Mutating a nanobody against a Rhodobacterales PH domain-containing protein

The target, a PH domain-containing protein from Rhodobacterales, or possibly one domain of it: MEKFNFIVDVMNNGPIERMESFVHEEFLFFKEYGMQDRGEWLSEIRELVEGDWQFKEPNLVAENEDVLVFNHIVLDDGQKFRVTAVNFSKDGQTWRLSTHRTLIKD

The starting binder, a nanobody of 124 residues: QVQLVESGGGLVQAGGSLRLSCAASERISSFRNMGWFRQAPGKEREFVAAIGLRGGSTDYADSVKGRFTISRDNNKNTISLQMNSLKPEDTAVYYCAAAVLNYDTDIEENYDHWGQGTQVTVSS

Co-folded model of the target and the binder:
Amino acid sequence: MEKFNFIVDVMNNGPIERMESFVHEEFLFFKEYGMQDRGEWLSEIRELVEGDWQFKEPNLVAENEDVLVFNHIVLDDGQKFRVTAVNFSKDGQTWRLSTHRTLIKD
Amino acid sequence: QVQLVESGGGLVQAGGSLRLSCAASERISSFRNMGWFRQAPGKEREFVAAIGLRGGSTDYADSVKGRFTISRDNNKNTISLQMNSLKPEDTAVYYCAAAVLNYDTDIEENYDHWGQGTQVTVSS
């Protein structure tokens, strides 16, 4: 639960510099239609952290020294999604991230 | 101690408008979110609207979307709630609230500071 709570706090409240030491130099974020490296990802989340963005209903699924899985709610174009983030660690740092989203039907 | 003071409440006919204001004793930029909640007699306090103080993003309860507008004025150190097309069911005590940390804006437990409330009464 330590990594989960840390990530939620940094993304909600910042500063983003708290995250940088926890992100592996080889970090890759895999999206549905693309990929971001460490620099691209950190640049994007800096914009989120410096604005009003916040995790909605963050929920821990699993955490150990190798993996962190959690989900949260995203509203997009009036539709509600459950986004699942899967993080893998290398050398005690976040090394791979993928996200997948499922539409939540009313 | 942070103080929040609401003003602008009163009696108005259905279909009318009111503008509530909330003045803070500290710079509102020291908070991450501010918002309005309301409590009608015999009911639990409910979320009305919120504004993020870094980016100005807004959130509204479904019952007030399109009728109410939350705004901020950093120069006056206030937030405001413009209430249009008022209905008798909008009758309540309206409370201003401020949150130091950036969590779900529609959850009253996430707000650290609260005003004393201002009465809004909408007559038929």
């Amino acid at each position: 639960m330590e990594k989960f709570n840390f990530i939620v706090d940094v993304m909600n409240n910042g500063p983003i510099e708290r995250m940088e030491s926890f992100v592996h130099e080889e970090f890759l974020f895999f999206k549905e239609y693309g990929m971001q490296d460490r620099g691209e990802w950190l640049s994007e989340i800096r914009e989120l952290v410096e604005g009003d963005w916040q995790f909605k209903e963050p929920n821990l699924v699993a955490e150990n020294e190798d993996v962190l899985v959690f989900n949260h709610i995203v509203l997009d174009d009036g539709q509600k999604f459950r986004v699942t983030a899967v993080n893998f660690s290398k050398d005690g740092q976040t090394w791979r991230l993928s996200t997948h989203r499922t539409l939540i039907k009313d | 101690q942070v103080q929040l003071v609401e003003s602008g409440g009163g009696l108005v006919q259905a279909g009318g408008s009111l503008r509530l204001s909330c003045a803070a004793s500290e710079r509102i930029s020291s908070f991450r979110n501010m918002g309005w909640f309301r409590q009608a007699p015999g009911k639990e306090r409910e979320f009305v609207a919120a504004i993020g103080l870094r980016g100005g993003s807004t959130d509204y309860a479904d019952s007030v979307k399109g009728r109410f507008t939350i705004s901020r004025d950093n120069n006056k150190n206030t937030i405001s709630l413009q209430m249009n097309s008022l209905k008798p069911e909008d009758t309540a005590v309206y409370y201003c609230a401020a949150a130091v940390l950036n969590y779900d804006t529609d959850i009253e437990e996430n707000y650290d500071h609260w005003g004393q409330g201002t009465q809004v009464t909408v007559s038929s």

The site combines helical residues of the target (V8, D9, N12, N13, V49 and E50) with a loop running from G51 to P58. At the start, the binder's CDR2 gathers around target D52, its CDR3 lies against target N12, N13 and Q54, and R32 in CDR1 hydrogen bonds to the target backbone at N12 and G51. Residues are numbered sequentially along each chain, with no antibody numbering scheme.

All structures and binding outcomes here are computed, and none has been measured. Each mutant is made from the incumbent, the best design so far, and compared with it.

The first mutant, G55K in CDR2, is predicted to be strongly beneficial. The glycine offered only a backbone hydrogen bond to target D52. Lysine keeps that bond and packs against target G51 and D52, so the gain plausibly comes from covering more of this acidic patch. CDR3 also adjusts: binder N102 trades some contact with the target loop for packing on N12, while binder D104 and T105 gain hydrogen bonds to target E57 and Q54, respectively. This mutant becomes the incumbent.

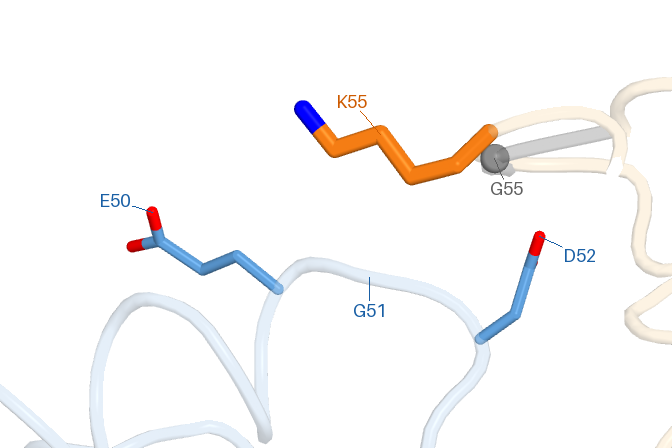
G55K beside target E50, G51 and D52, with the old side chain gray, the new one orange and the target's residues blue. Each close-up shows one of several predicted models, with close polar atoms joined by dashes; the discussion ignores those that don't recur across predictions.

N102S, in CDR3, is predicted to be very damaging. The asparagine ties the two parts of the site together, hydrogen bonding with target N12 and N13 on the helix and W53 and Q54 on the loop. With serine, the model cannot place the binder reliably. A lone, short hydroxyl probably cannot span what the amide does.

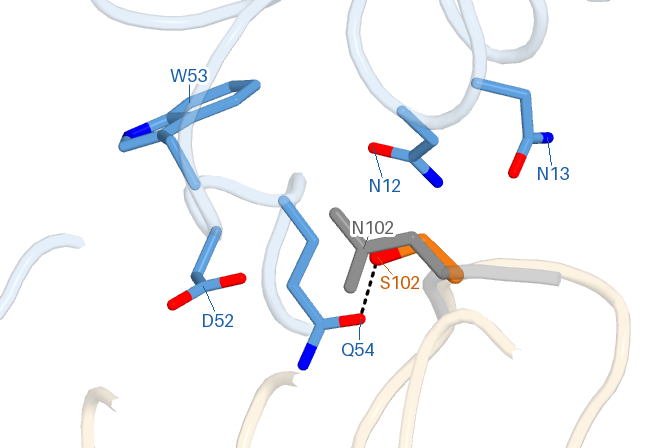
N102S with target N12, N13, D52, W53 and Q54.

With S57D in CDR2, the modelled interaction gets much weaker. The serine packs against target D52 and hydrogen bonds to it through both backbone and side chain. The mutant has no dependable pose to inspect, but swapping a hydrogen bond donor for a negative charge next to an aspartate would be expected to cause repulsion.

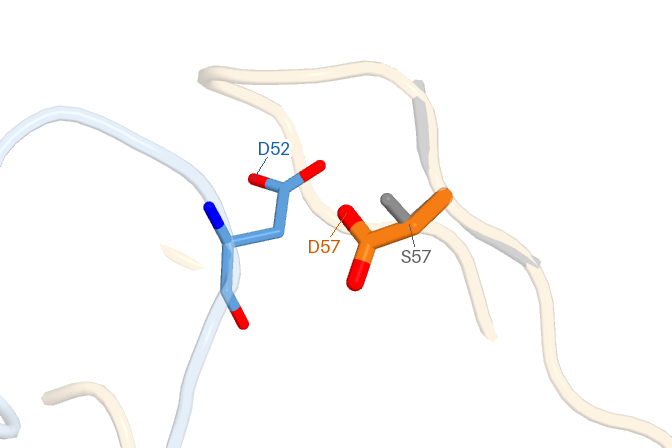
S57D laid onto the earlier design's pose, next to target D52.

T105S, in CDR3, is predicted to be helpful. The threonine hydrogen bonded to target K56 and, through its backbone, to target Q54. Serine keeps these and adds a side-chain bond to Q54, perhaps because the hydroxyl turns more freely without the methyl group. Binder D104 and D106 gain salt bridges to target K56, although D104 loses its backbone bond to Q54 and binder Y103 stops packing on N12. The serine is carried forward.

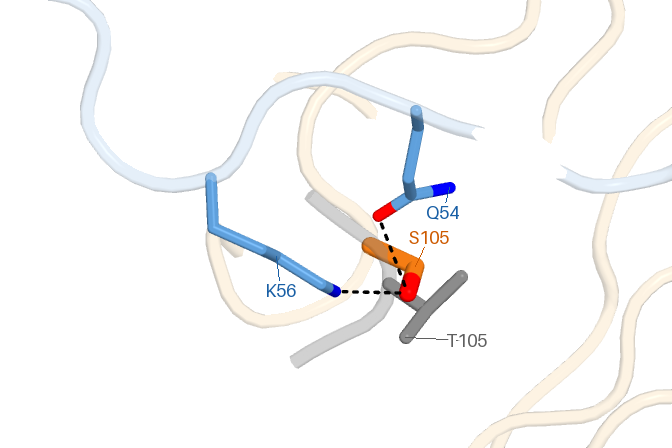
T105S alongside target Q54 and K56.

N102R makes the binder far less likely to bind, by the model. The asparagine's network with target N12, N13, W53 and Q54 gives way to an uncertain pose. Since both a shorter and a longer polar residue fare badly, this spot seems to need the particular size and geometry of the amide.

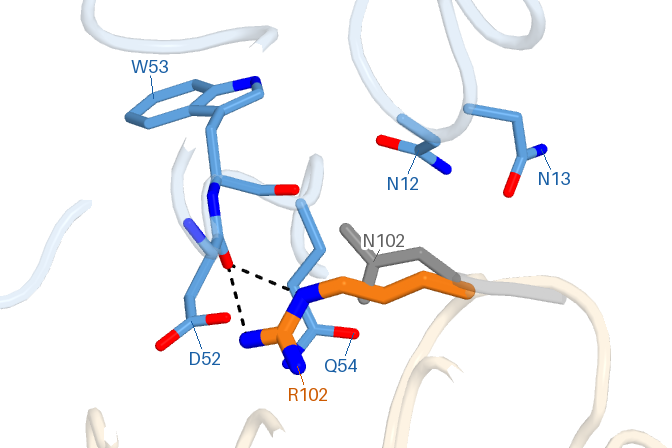
N102R among target N12, N13, D52, W53 and Q54.

The double mutant S57H and N102V is predicted to be highly deleterious, and no trustworthy complex emerges. Histidine puts a ring where the small serine met target D52, and valine has no polar group to replace the asparagine's side-chain bonds. Either change could be responsible, and their effects cannot be separated here.

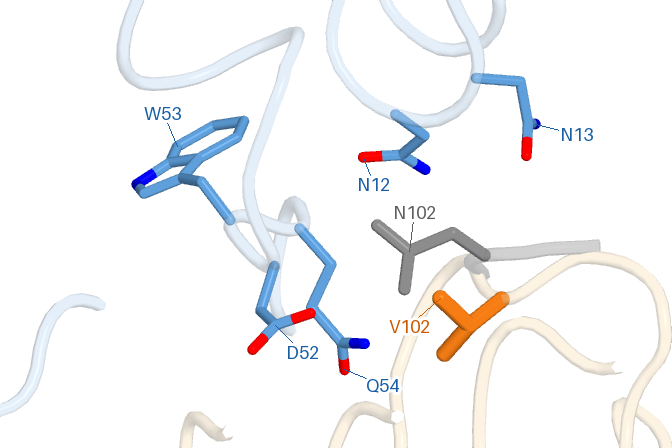
N102V laid onto the earlier design's pose, with target N12, N13, D52, W53 and Q54.

Y103E, in CDR3, is predicted to be very harmful. In the incumbent, the tyrosine rests against target V8 and hydrogen bonds to target D9. The model finds no convincing arrangement for the mutant. Glutamate lacks both the ring and the donor hydroxyl, and its charge may also be unwelcome near D9.

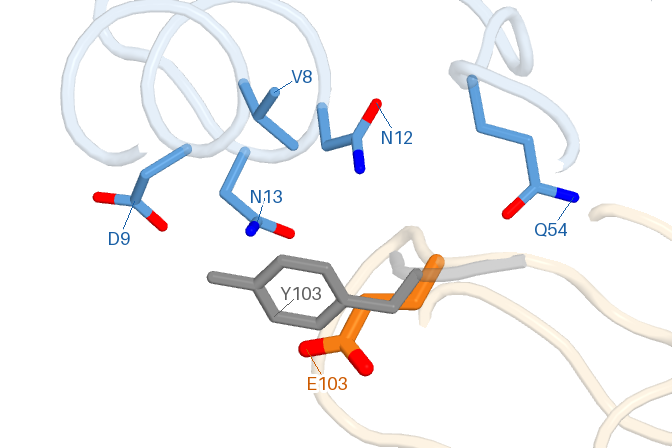
Y103E with target V8, D9, N12, N13 and Q54.

L53F, in CDR2, weakens the modelled interaction. Leucine and phenylalanine alike only graze target D52, so the local contacts do not explain the decline. Farther away, binder Y103 regains packing on target N12, while binder D106 loses its salt bridge to target K56. The leucine stays.

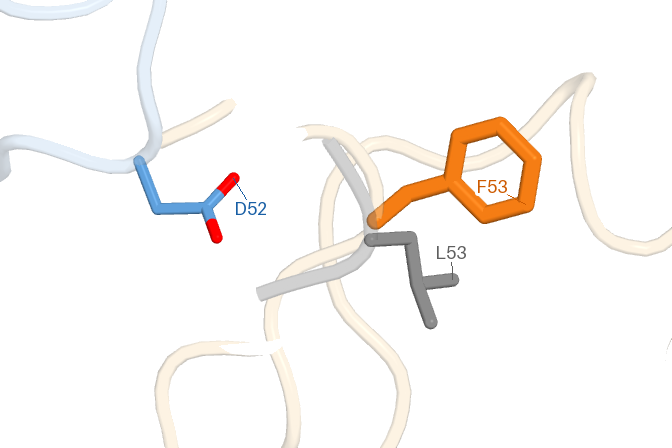
L53F near target D52.

L101R and D104E, made together in CDR3, are predicted to be advantageous. The leucine simply packed on target N13. Arginine does the same and adds a salt bridge to target D9, though it comes close to the positive target R18. Glutamate at 104 keeps the aspartate's packing on target K56 and its hydrogen bond to the E57 backbone, but loses the salt bridge to K56. Binder S105 and D106 lose their bonds to that lysine too. The new pairing with D9 is a tempting explanation, but neither mutation is tested alone. Both enter the incumbent.

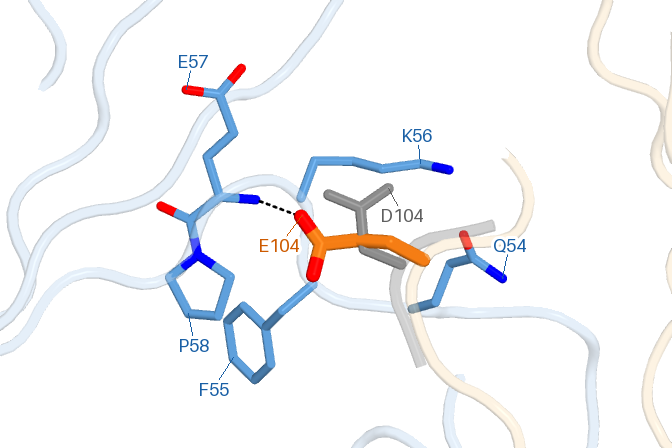
D104E beside target Q54, F55, K56, E57 and P58.

Y103I is predicted to be severely damaging. By now the tyrosine hydrogen bonds to target D9 with its hydroxyl and to target Q54 with its backbone. Isoleucine leaves the binder's position unresolved. Like glutamate, it has neither the ring nor a donor for D9, which suggests that hydrophobic bulk is no substitute.

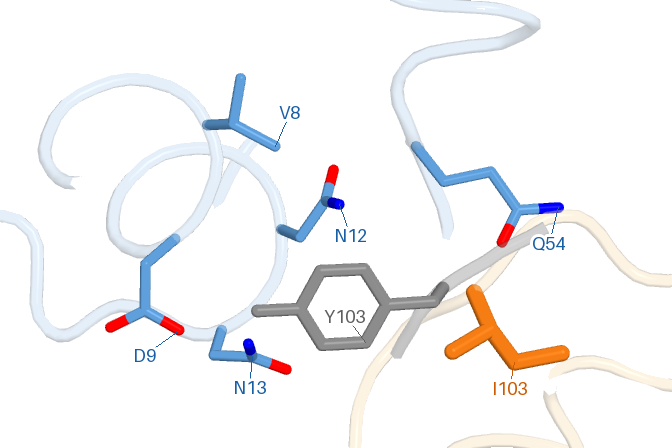
Y103I with target V8, D9, N12, N13 and Q54.

With R32K in CDR1, the binder is much less likely to bind, by the model. Arginine hydrogen bonds to the target backbone at N12 and G51, whereas lysine merely brushes target N13. The salt bridge from binder D59 to target K56 also disappears, as does the side-chain bond from binder S105 to target Q54. The charge is unchanged, so the reach and multiple donors of the guanidinium group are probably what count.

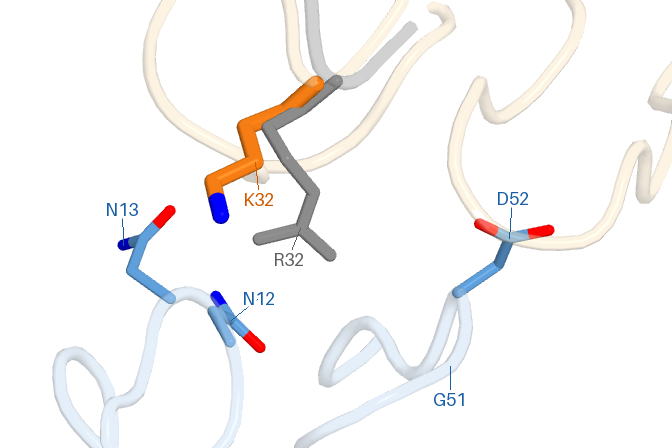
R32K near target N12, N13, G51 and D52.

Y103L is predicted to be strongly deleterious. Leucine retains the backbone bond to target Q54 but loses the tyrosine's bond to target D9, and binder S105 again loses its side-chain bond to Q54. Every replacement tried here removes the ring and the hydroxyl together, so tyrosine appears important without it being clear which feature matters more.

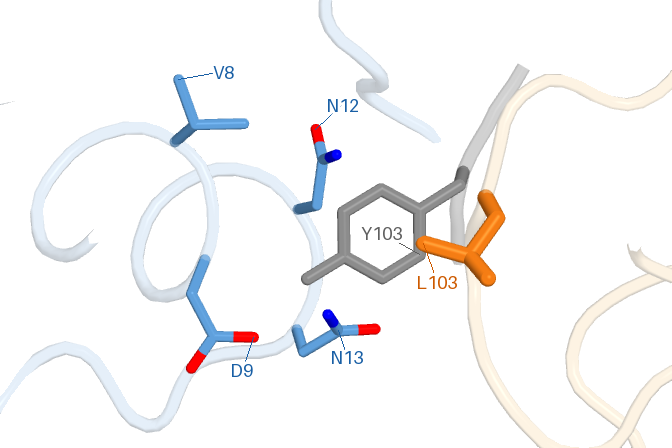
Y103L facing target V8, D9, N12 and N13.

S105D makes the modelled interaction far weaker. The serine's backbone and hydroxyl both bond to target Q54, and with aspartate the model no longer settles on a pose. Target K56 is close by, yet a negative charge does not pay off. Threonine and serine both supported a complex, so a small, neutral hydroxyl seems to suit this position.

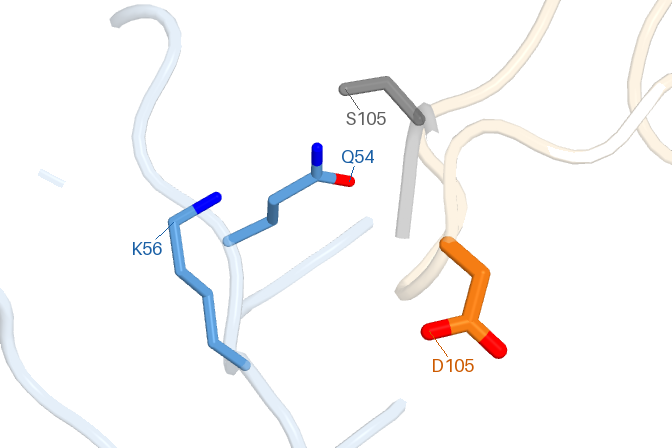
S105D next to target Q54 and K56.

R54Y, in CDR2, is predicted to be harmful. Tyrosine preserves the packing on target G51 and the backbone bond to target D52, but not the arginine's hydrogen bond to the backbone of target V49. That carbonyl, at the end of a helix, is probably better served by a flexible, positively charged donor.

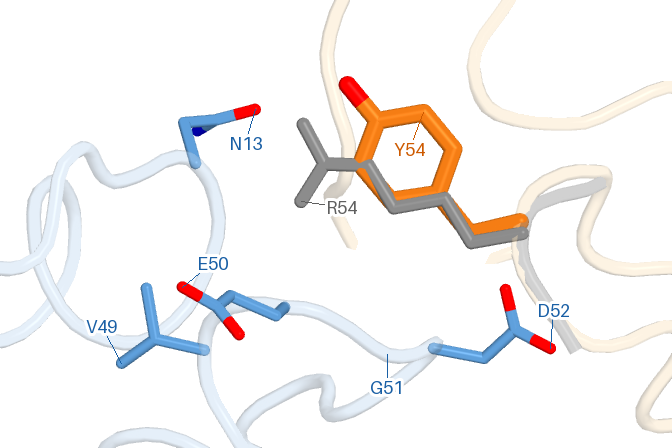
R54Y with target N13, V49, E50, G51 and D52.

R54F is also predicted to be deleterious. Phenylalanine keeps the same contacts with target G51 and D52 and likewise gives up V49. The two aromatics together suggest that packing alone does not make up for the arginine's hydrogen bond and charge.

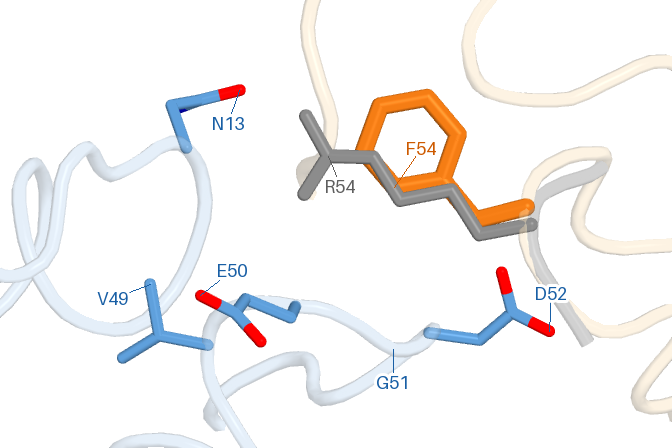
R54F with target N13, V49, E50, G51 and D52.

R101P leaves the binder far less likely to bind, by the model. The salt bridge to target D9 goes, packing on target N13 dwindles to a faint touch, and binder D59 loses its salt bridge to target K56. Relief from the nearby target R18 does not compensate. Leucine supported a complex without any salt bridge, so the lost packing and proline's constraint on the CDR3 backbone may matter as well.

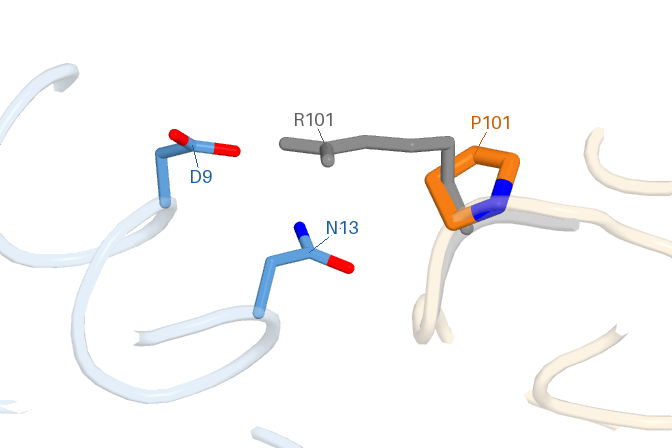
R101P beside target D9 and N13.

G52R, in CDR2, is predicted to be beneficial. The binder's glycine hardly met the target, whereas arginine packs on target D52 and Q54 and hydrogen bonds to the D52 backbone. Binder N102 also regains packing on Q54. These gains apparently outweigh a close approach to the positive target K56 and the loss of hydrogen bonds from binder R32 to target G51 and from binder R54 to target D52. The mutation is kept.

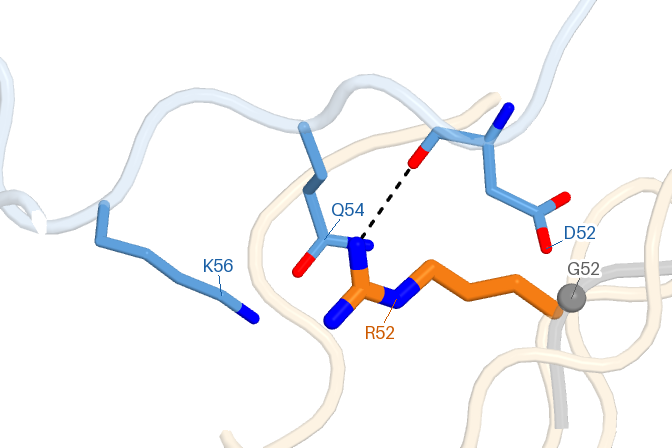
G52R with target D52, Q54 and K56.

That mutant is the best design overall. It carries G52R, G55K, L101R, D104E and T105S, has a confidently modelled interface, and is predicted to be far more likely to bind than the starting nanobody.

Its sequence: QVQLVESGGGLVQAGGSLRLSCAASERISSFRNMGWFRQAPGKEREFVAAIRLRKGSTDYADSVKGRFTISRDNNKNTISLQMNSLKPEDTAVYYCAAAVRNYESDIEENYDHWGQGTQVTVSS

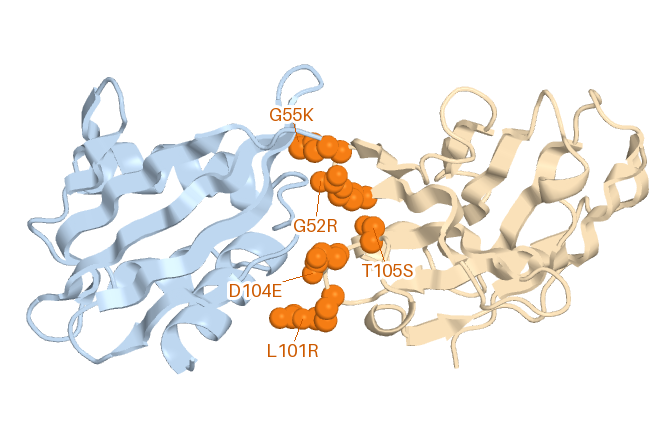
The whole final complex, with the target pale blue, the binder pale orange and the side chains that differ from the start as orange spheres.

For this target, the predictions favor hydrogen bond donors and long, positive side chains around the target's V49 to D52 stretch. In CDR2, that means arginine at binder positions 52 and 54, lysine at 55, and a small serine at 57 to meet target D52, with binder D59 pairing with target K56. In CDR1, they favor arginine at 32 to reach the target backbone at N12.

In CDR3, they favor asparagine at 102 to join the target's helix and loop, tyrosine at 103 to donate to target D9, and serine at 105 for target Q54. Arginine at 101, against target D9 and N13, and glutamate at 104, against target K56 and E57, are supported as a pair.

The predictions argue against acids at binder positions 57, 103 and 105, aromatics at 54, phenylalanine at 53, proline at 101, aliphatic residues at 103 and any of the replacements tried at 102. Even lysine for arginine at 32 is disfavored: in these models, the right charge is not enough unless the side chain also reaches its hydrogen bond partners.